# Fitting a minibinder to a pyridoxamine 5'-phosphate oxidase domain

How can a small protein cover oily side chains without stranding the polar groups between them? The site on this target, a pyridoxamine 5'-phosphate oxidase N-terminal domain-containing protein, mixes phenylalanine, proline and methionine with threonine, serine and histidine. Burying the first group is favorable, while burying the second costs hydrogen bonds to water.

Target sequence: MTQLRPAPPAPRSTTQRREHAQAQLRNRYELWLATGGVAGPHLIPVNYVWDGAQLIMATFEASPTVANLRVNAAARVAVGDHDDVTMIDGTVALVPVGELEPDLAEAFARVSHDPRVMPGLIYLRFRPRRAQVWNGFHEFTNRTVMRDGTWVH

Starting binder, 68 residues in three helices: LLNEILKNRGDNMTREEFKILMKIVVKAFKNKSLSKLKKFLFFMMFEGMVTEEEAEAIVEEFEKEKEK

Backbone model:
Amino acid sequence: MTQLRPAPPAPRSTTQRREHAQAQLRNRYELWLATGGVAGPHLIPVNYVWDGAQLIMATFEASPTVANLRVNAAARVAVGDHDDVTMIDGTVALVPVGELEPDLAEAFARVSHDPRVMPGLIYLRFRPRRAQVWNGFHEFTNRTVMRDGTWVH
Amino acid sequence: LLNEILKNRGDNMTREEFKILMKIVVKAFKNKSLSKLKKFLFFMMFEGMVTEEEAEAIVEEFEKEKEK
């Protein structure tokens, strides 16, 4: 059997993958958000702020995203490139403008639009529950770095 | 008000509804770059809040207001 590609490198450890996911969250400003509900599947690129534990995003209250979240708070986000995946499942709380922590609202306005100066917007507070990290197929097994809202060590 | 316009959006926004939306968006970006406005309009299109034609009209109004 002749191999057409070089052998893949050894898989990263759970610790390395956890630290990679946390670094990706700190160092990026945009992710893909997937929701599902009354509007059917919906997938959008959104800006976010990571506070070390939660993602803060914002969108229109009248959007398909919010329509989905009102009936199904479950959501998935993907951060990173196609090859180097950080994928996080979690739940979203809808936070009216004015009810979000002021420091987070200011941080969001620096990376995106400012919901405080435009009517019709609402914040999304995403709480991670499960996270998976892999770079290529050789890393697909043992990819879980967060389970039940707790980082795996 | 904007929530009501967007909630009642069918296939077509009325001319008066669109003028209201356009005024709100242009005002919100009055001290921001065209690049930031275009990024926000792209986001609006992804969320189904505006069409491409509507986004282009908002850019034109923004540029017109900047020249005053």
């Amino acid at each position: 059997m002749t191999q057409l590609r070089p052998a893949p490198p050894a898989p990263r450890s759970t610790t390395q993958r956890r630290e990679h996911a946390q670094a990706q969250l700190r160092n990026r400003y945009e992710l893909w958000l997937a929701t599902g509900g009354v509007a059917g599947p919906h997938l959008i690129p959104v800006n976010y702020v990571w506070d070390g534990a939660q993602l803060i995003m914002a969108t229109f209250e009248a959007s398909p995203t919010v329509a989905n979240l009102r009936v199904n708070a479950a959501a998935r986000v993907a951060v990173g490139d196609h090859d180097d995946v950080t994928m996080i499942d979690g739940t979203v709380a809808l936070v009216p403008v004015g009810e979000l922590e002021p420091d987070l609202a200011e941080a969001f306005a620096r990376v995106s639009h400012d919901p405080r100066v435009m009517p019709g917007l609402i914040y999304l507070r995403f709480r991670p529950r499960r996270a998976q990290v892999w770079n290529g197929f050789h890393e697909f097994t043992n990819r879980t770095v967060m389970r039940d809202g707790t980082w795996v060590h | 008000l904007l929530n009501e316009i967007l909630k009642n959006r069918g296939d077509n926004m009325t001319r008066e509804e669109f003028k209201i939306l356009m005024k709100i968006v242009v005002k919100a970006f009055k001290n921001k770059s065209l690049s930031k406005l275009k990024k926000f309009l792209f986001f609006m299109m992804f969320e189904g809040m505006v069409t491409e034609e509507e986004a282009e009209a908002i850019v034109e109004e923004f540029e017109k207001e900047k020249e005053k």

All structures and effects on binding here are computed predictions, and none has been measured. Each round mutates the working design, the best so far, and is compared with it.

## Round 1. What does Phe43 to Asn do in the binder's third helix?

Result: The mutation is predicted to be beneficial and enters the working design. The phenylalanine lay against target Val46, Thr59, Phe60 and His113, whereas asparagine only grazes the surface. Elsewhere, binder Lys36 gains a hydrogen bond to the backbone of target Arg110, binder Lys39 forms a salt bridge with target Glu30, and binder Glu47 meets target Phe60. Removing the bulky ring may let the helix settle better.

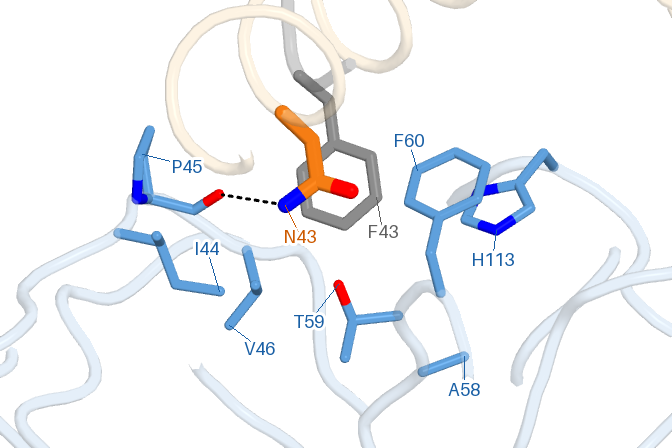
Binder Phe43 to Asn near target Thr59, Phe60 and His113, with the old side chain gray, the new one orange and target residues blue. Only one of the repeated predictions is pictured each time, with dashes for its possible hydrogen bonds; the text follows the consensus of the predictions, so the two can differ.

## Round 2. How does Lys36 to Asn, earlier in that helix, fare?

Result: The change is predicted to be neutral and is not kept. Binder Lys36 hydrogen-bonded to the backbone of target Arg110 and touched Val111, while the shorter asparagine finds no lasting partner. Those contacts apparently contribute little in this design.

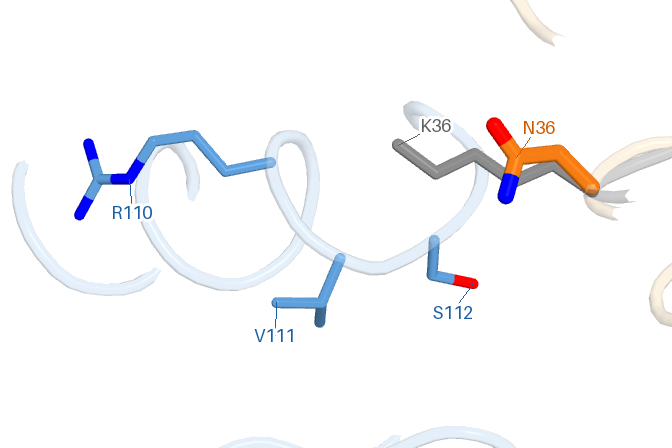
Binder Lys36 to Asn beside target Arg110, Val111 and Ser112.

## Round 3. What follows from Lys7 to Arg in helix 1 with Phe29 to Leu in helix 2?

Result: Computed binding goes up, and both mutations are carried forward. Arginine keeps the lysine's contact with target Ala62. Leucine rests on target Met118, where phenylalanine met His113. Binder Ala28 moves from target Met118 to Pro119, and binder Lys32 trades backbone hydrogen bonds for contact with target Val117. Binder Lys36 now bonds to the backbone of target Ala109. The fit along the target's nonpolar loop may be better, but neither mutation can be credited alone.

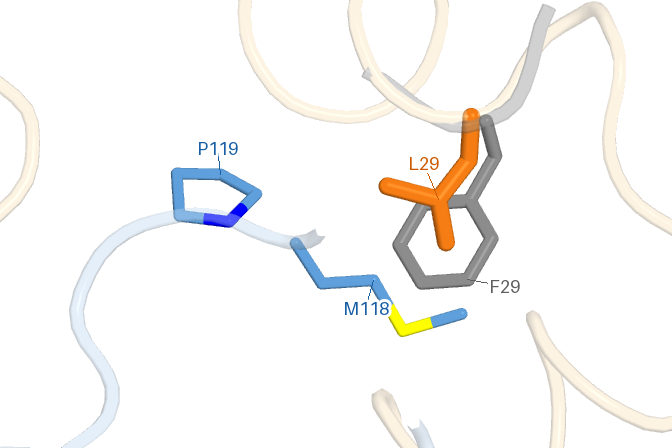
Binder Phe29 to Leu near target Met118 and Pro119, with the old binder laid onto the new pose.

## Round 4. What about Glu47 to Tyr in helix 3 with Met49 to Tyr in the following loop?

Result: Computed binding drops sharply, and the binder can no longer be placed reliably. Binder Glu47 had hydrogen-bonded to target His42, Thr59 and Thr65, including the Thr65 backbone. Binder Met49 lay against target Phe60, Ala62 and Ser63. A tyrosine is unlikely to reproduce the carboxylate's bonds, though either new ring could be responsible.

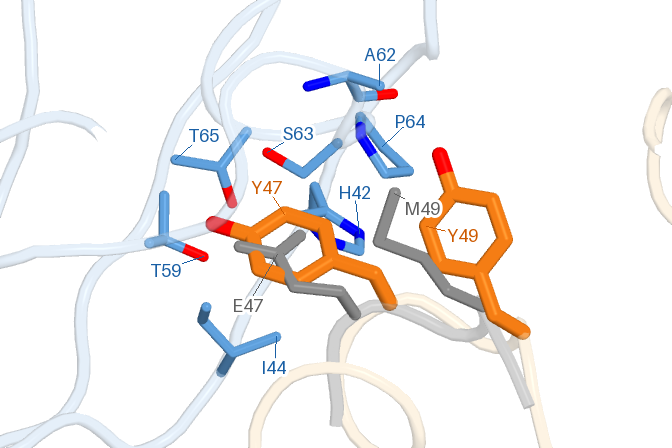
Binder Glu47 to Tyr and Met49 to Tyr near target His42, Thr59, Ser63 and Thr65, with the variant laid onto the earlier pose.

## Round 5. How does Lys32 to Tyr play out in the loop after helix 2?

Result: Computed binding holds steady, so lysine stays. Both side chains touch target Val117, suggesting that either a carbon chain or a ring serves here. Binder Lys39 loses a hydrogen bond to target Asn47 without evident cost.

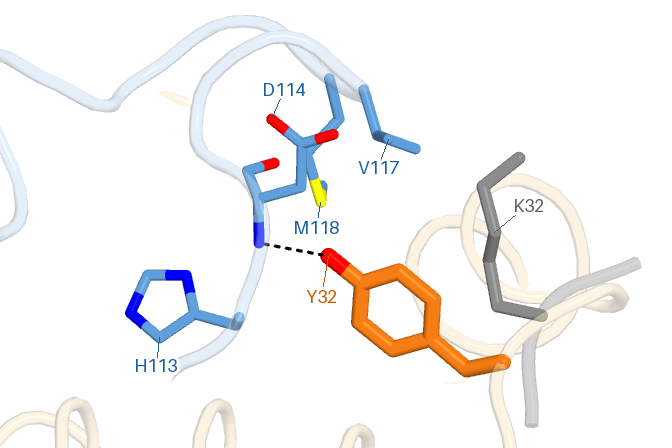
Binder Lys32 to Tyr near target His113, Asp114, Val117 and Met118.

## Round 6. What is the effect of Ala28 to Gly in helix 2?

Result: The mutation is predicted to be deleterious and is dropped. The alanine methyl group sat against target Pro119, while glycine merely brushes Val117. Binder Arg7 also loses target Ala62. The missing methyl, and glycine's tendency to loosen helices, could both contribute.

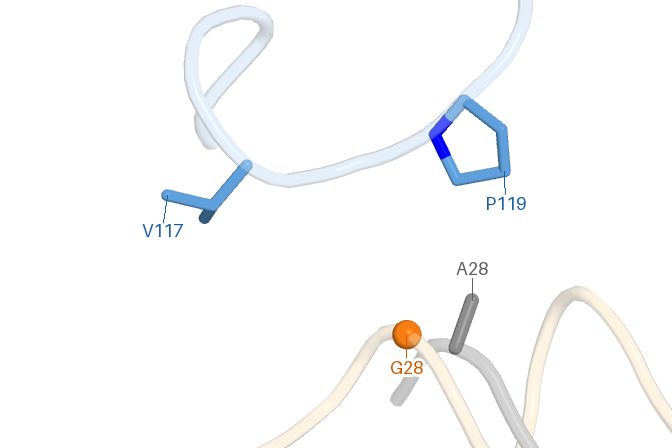
Binder Ala28 to Gly beside target Val117 and Pro119.

## Round 7. What comes of Leu6 to Val in helix 1 with Glu47 to Thr?

Result: The pair is predicted to be strongly deleterious, leaving no dependable model of the complex. Binder Leu6 had covered target Phe60, and binder Glu47 reached target His42, Thr59 and Thr65. Both replacements are shorter and branch near the backbone, so they may fall short of those partners and suit a helix less well.

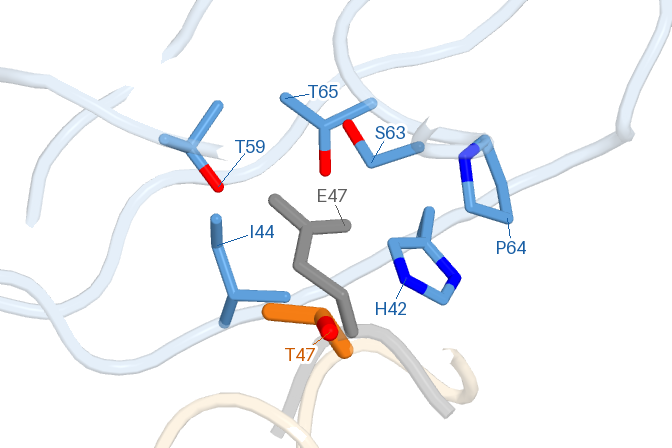
Binder Glu47 to Thr near target His42, Thr59 and Thr65.

## Round 8. Where does Met49 to His lead?

Result: Computed binding goes up, and histidine joins the working design. In the loop after helix 3, it keeps the methionine's contacts with target Phe60 and Ser63 but gives up Ala62. A compact polar ring may suit this boundary between aromatic and hydroxyl groups, although the contacts do not explain the gain.

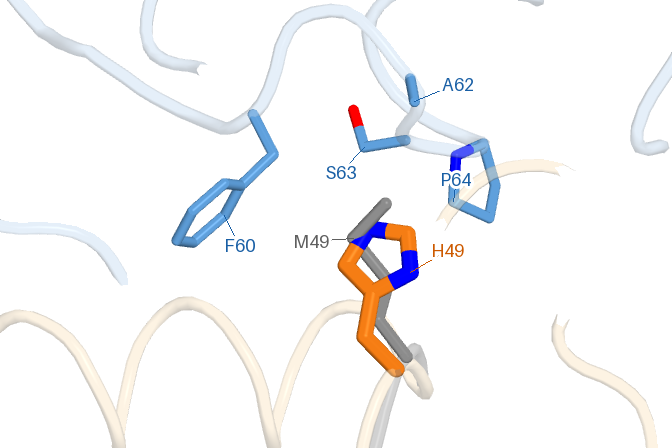
Binder Met49 to His near target Phe60, Ala62, Ser63 and Pro64.

## Round 9. How do Leu29 to Gly and Glu47 to Arg fare together?

Result: Computed binding goes down steeply, and the binder's position becomes uncertain. Glycine removes the side chain that met target Met118. Arginine puts a long, positive hydrogen-bond donor where an acceptor engaged target His42, Thr59 and Thr65. Either change could account for the loss.

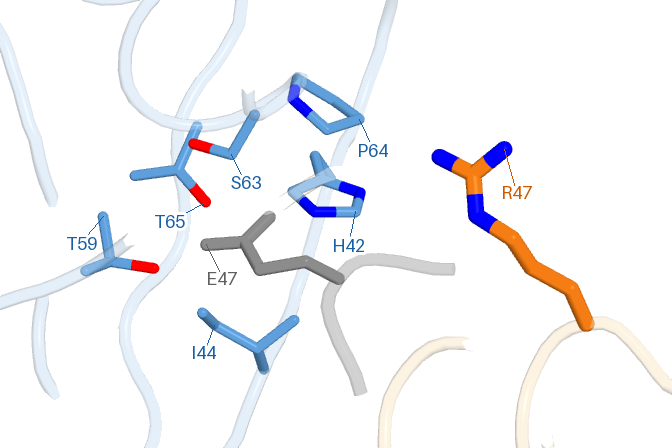
Binder Glu47 to Arg near target His42, Thr59 and Thr65, with the variant laid onto the earlier pose.

## Round 10. What does Lys36 to Asn do in the current working design?

Result: This time it is predicted to be deleterious, and lysine stays. Binder Lys36 now bonds to the backbone of target Ala109 and Ser112 and lies along Met118, whereas asparagine only skims Val111 and Ser112. The binder repositions, with its Ala28 leaving target Pro119 and its Leu29 leaving target Met118. The contrast with round 2 suggests that the lysine has become more useful as its contacts have changed.

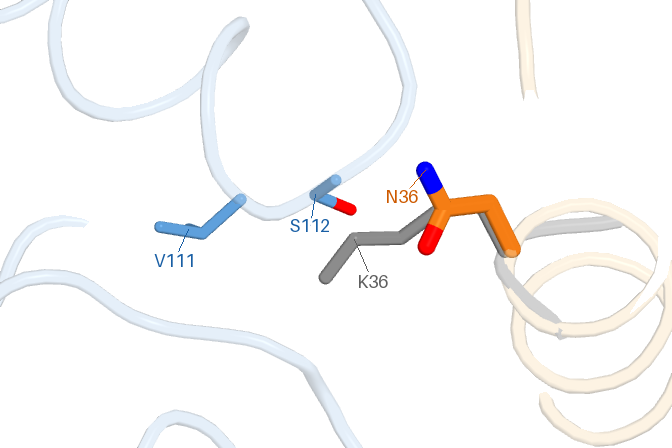
Binder Lys36 to Asn near target Val111 and Ser112, with the old binder laid onto the new pose.

## Round 11. What happens with Leu2 to Ile at the start of helix 1?

Result: The swap is predicted to be neutral and is not adopted. Both isomers touch target Pro119, so the exact branching seems unimportant. Binder Asn3 loses contact with target Ala62 at no apparent cost.

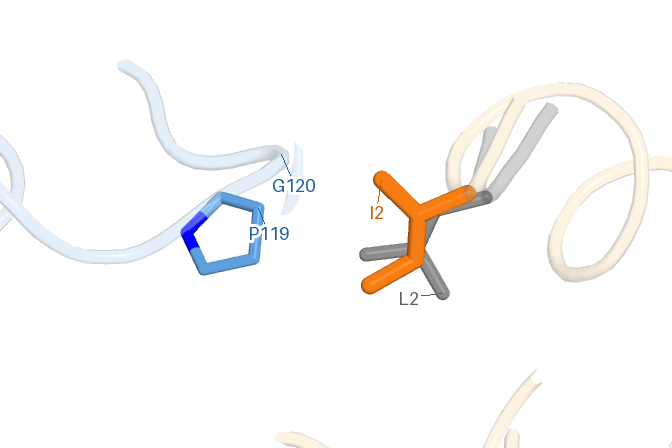
Binder Leu2 to Ile beside target Pro119 and Gly120.

## Round 12. What about Phe46 to Ile in helix 3 with His49 to Trp?

Result: A large fall in binding is predicted, with no trustworthy docking arrangement. Binder Phe46 had covered target Ile44 and Pro45, and binder His49 met target Phe60 and Ser63. Isoleucine may cover too little, or tryptophan may crowd its neighbors; this pair cannot tell us which.

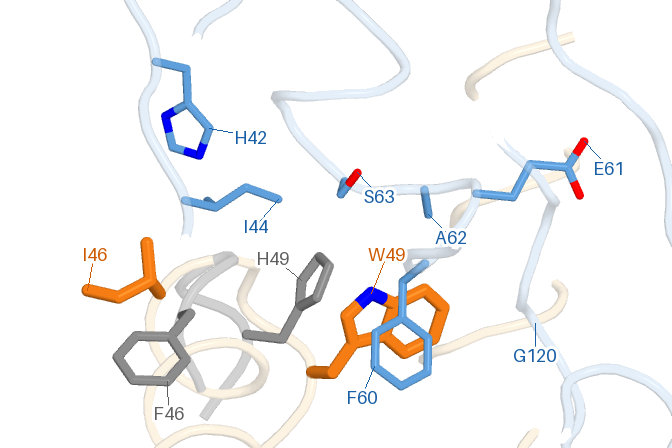
Binder Phe46 to Ile and His49 to Trp near target Ile44, Phe60 and Ser63.

## Round 13. How does the complex respond to Leu6 to Tyr?

Result: The mutation is predicted to be strongly deleterious. Leucine rested on target Phe60, but tyrosine makes only glancing contact with Pro119. Binder Asn3 and Arg7 both lose target Ala62, and binder Ala28 loses target Pro119. The larger, rigid ring probably cannot occupy the leucine's place and disturbs the seating of helix 1.

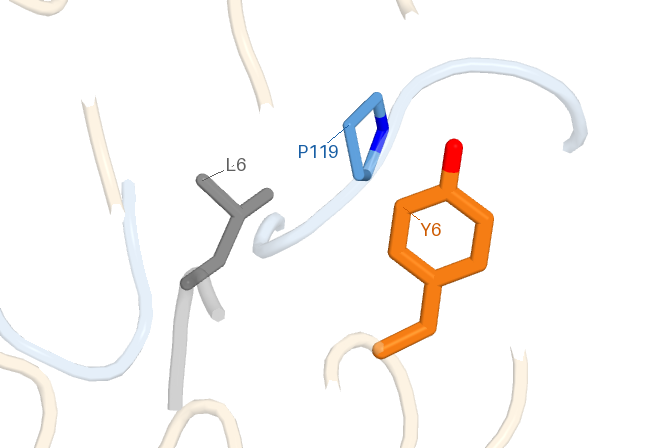
Binder Leu6 to Tyr near target Pro119, with the old binder laid onto the new pose.

## Round 14. What does Lys32 to Tyr do now that His49 is present?

Result: Computed binding is again essentially unchanged, and the working design keeps lysine. Tyrosine retains the contact with target Val117 and adds Met118. Touching more of the target does not necessarily improve a design.

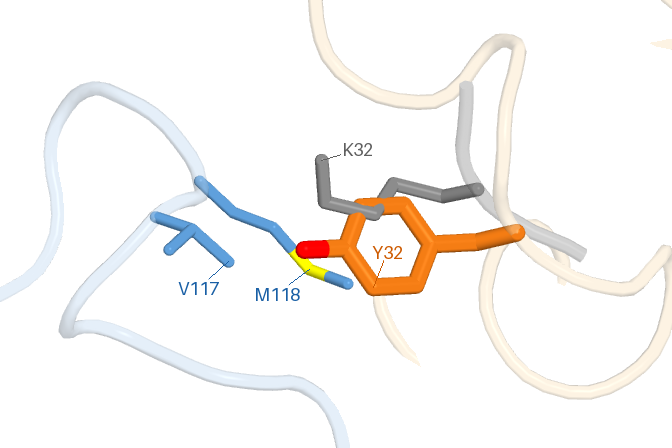
Binder Lys32 to Tyr beside target Val117 and Met118.

## Round 15. What follows from Leu2 to Met with His49 to Leu?

Result: Together they are predicted to be neutral, and neither is kept. Methionine still touches target Pro119 and also reaches Phe60, while binder Leu6 loses that ring. Leucine at binder position 49 meets target Phe60 and Ser63, as histidine did. Both positions seem to allow some variety, although opposing effects could be canceling.

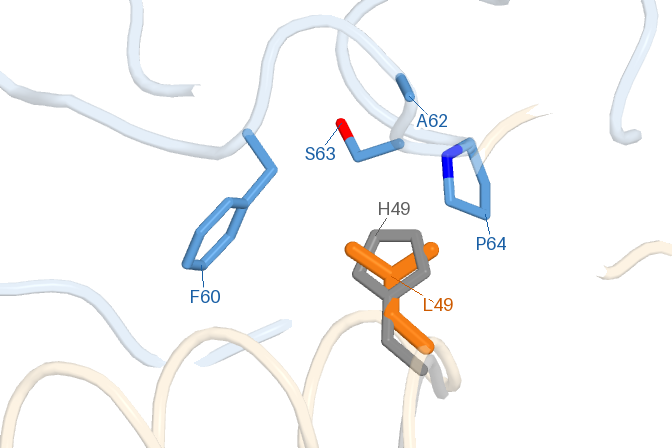
Binder His49 to Leu near target Phe60, Ala62, Ser63 and Pro64.

## Round 16. How does Phe40 to Ile in helix 3 fare with Glu47 to Gln?

Result: Computed binding falls heavily, and no convincing complex emerges. Binder Phe40 had nestled among target Phe60, His113, Met118, Pro119 and Leu121, a space isoleucine probably fills less well. Glutamine keeps the glutamate's length but lacks its charge and swaps an acceptor for a donor, which may upset the bonds to target His42, Thr59 and Thr65. The two effects cannot be separated.

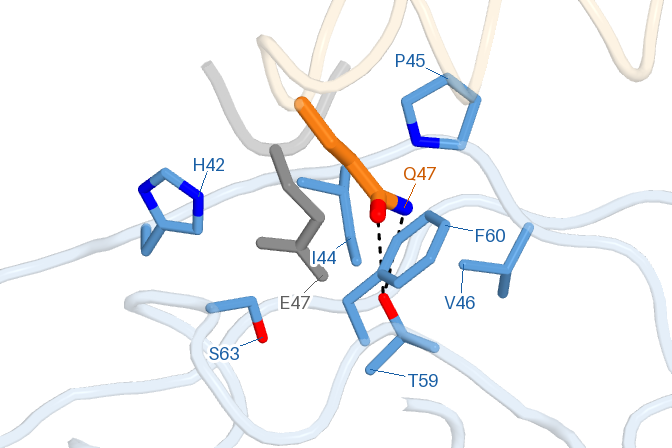
Binder Glu47 to Gln near target His42, Ile44, Thr59 and Ser63.

## Round 17. What is the effect of Asn43 to Gln?

Result: The mutation is predicted to be strongly deleterious. In the working design, binder Asn43 now hydrogen-bonds to target Thr59 and His113 and touches Phe60. Glutamine keeps a bond to Thr59 but loses His113, reaching Val46 and the Ala58 backbone instead. The binder sits differently, with its Asn3 and Arg7 leaving target Ala62 and its Ala28 leaving target Pro119. As with the original phenylalanine, the side chain may simply be too large for this spot.

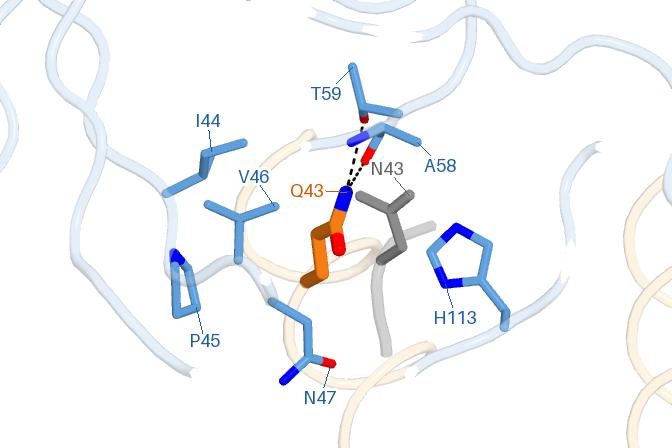
Binder Asn43 to Gln near target Val46, Ala58, Thr59 and His113.

## Round 18. What comes of Leu6 to Val with Leu29 to Asp?

Result: Computed binding goes down by a wide margin. Valine loses the leucine's hold on target Phe60, and aspartate hardly reaches Met118. Binder contacts with target Ala62 and Pro119 are lost too. A shortened side chain and a charge beside a nonpolar loop are both plausible causes.

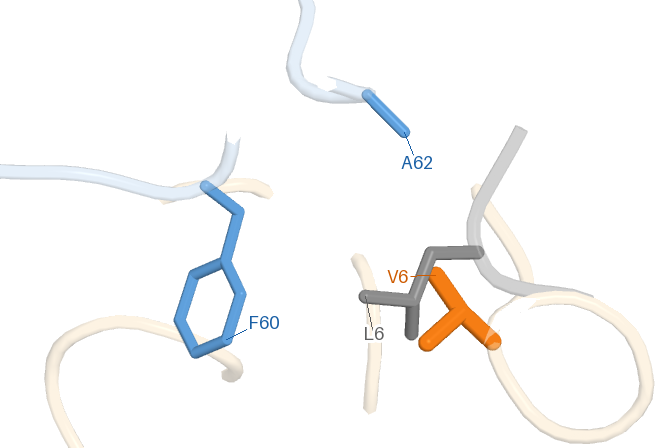
Binder Leu6 to Val near target Phe60 and Ala62.

## Round 19. What happens with Asn43 to Asp and Glu47 to Gln?

Result: The pair is predicted to be severely deleterious, and the binder finds no reliable placement. Net charge is preserved, but the carboxylate moves one helical turn. Aspartate cannot donate hydrogen bonds as asparagine can near target Thr59 and His113, and glutamine alters the group facing target His42 and Thr65. The position of the charge may matter, though neither mutation is tested alone.

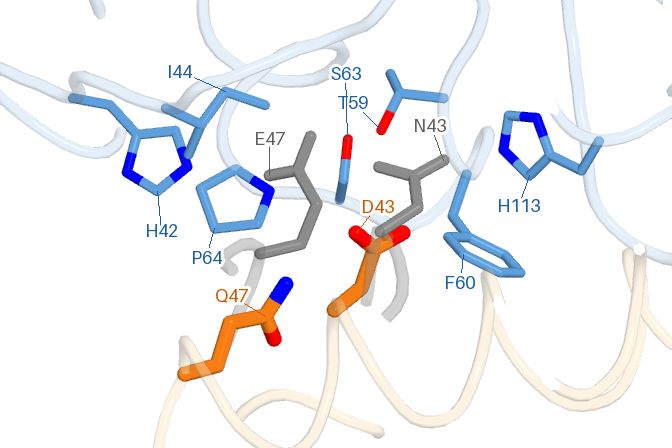
Binder Asn43 to Asp and Glu47 to Gln near target His42, Thr59 and His113, with the variant laid onto the earlier pose.

## Which design comes out best?

The best is the design from round 8, carrying Lys7 to Arg, Phe29 to Leu, Phe43 to Asn and Met49 to His. Its predicted binding is far better than that of the start, and its interface is modelled with confidence.

Final sequence: LLNEILRNRGDNMTREEFKILMKIVVKALKNKSLSKLKKFLFNMMFEGHVTEEEAEAIVEEFEKEKEK

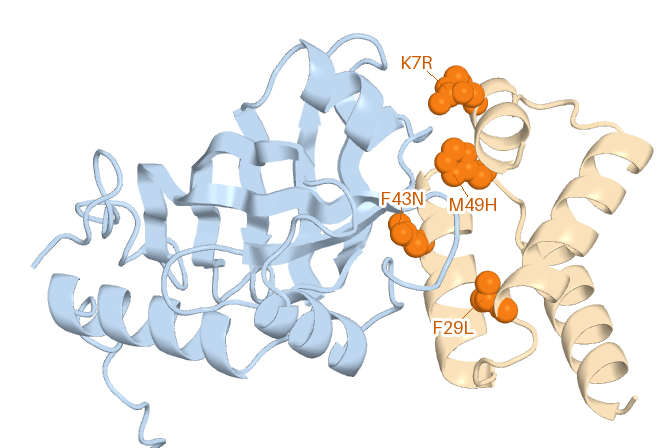
The final complex, with the target pale blue, the binder pale orange and side chains that differ from the start as orange spheres.

## What does this target want from a binder?

The predictions favor a third helix that matches polar and nonpolar groups closely. Binder Asn43 offers a short amide to target Thr59 and His113, and binder Glu47 offers a carboxylate to target His42, Thr59 and Thr65. Every variant lacking Glu47 fares much worse, although each also carries another mutation. Binder Lys36 supplies a long donor to the target backbone at Ala109 and Ser112.

Around these, the models favor nonpolar cover: binder Leu6 and Met44 on target Phe60, binder Ala28 on target Pro119, and binder Leu29 on target Met118. Binder Phe40, between target Phe60 and Met118, and binder Phe46, over target Ile44 and Pro45, look worth keeping, though neither is changed alone. At binder position 49, histidine is preferred to methionine, and leucine may also serve. Positions 2 and 32 tolerate the substitutions tried.

The predictions argue against larger side chains at binder position 43, tyrosine at 6, glycine at 28 and shortening Lys36 in the final design. With less certainty, they also discourage replacing Glu47, shortening Leu6 or putting glycine or aspartate at 29.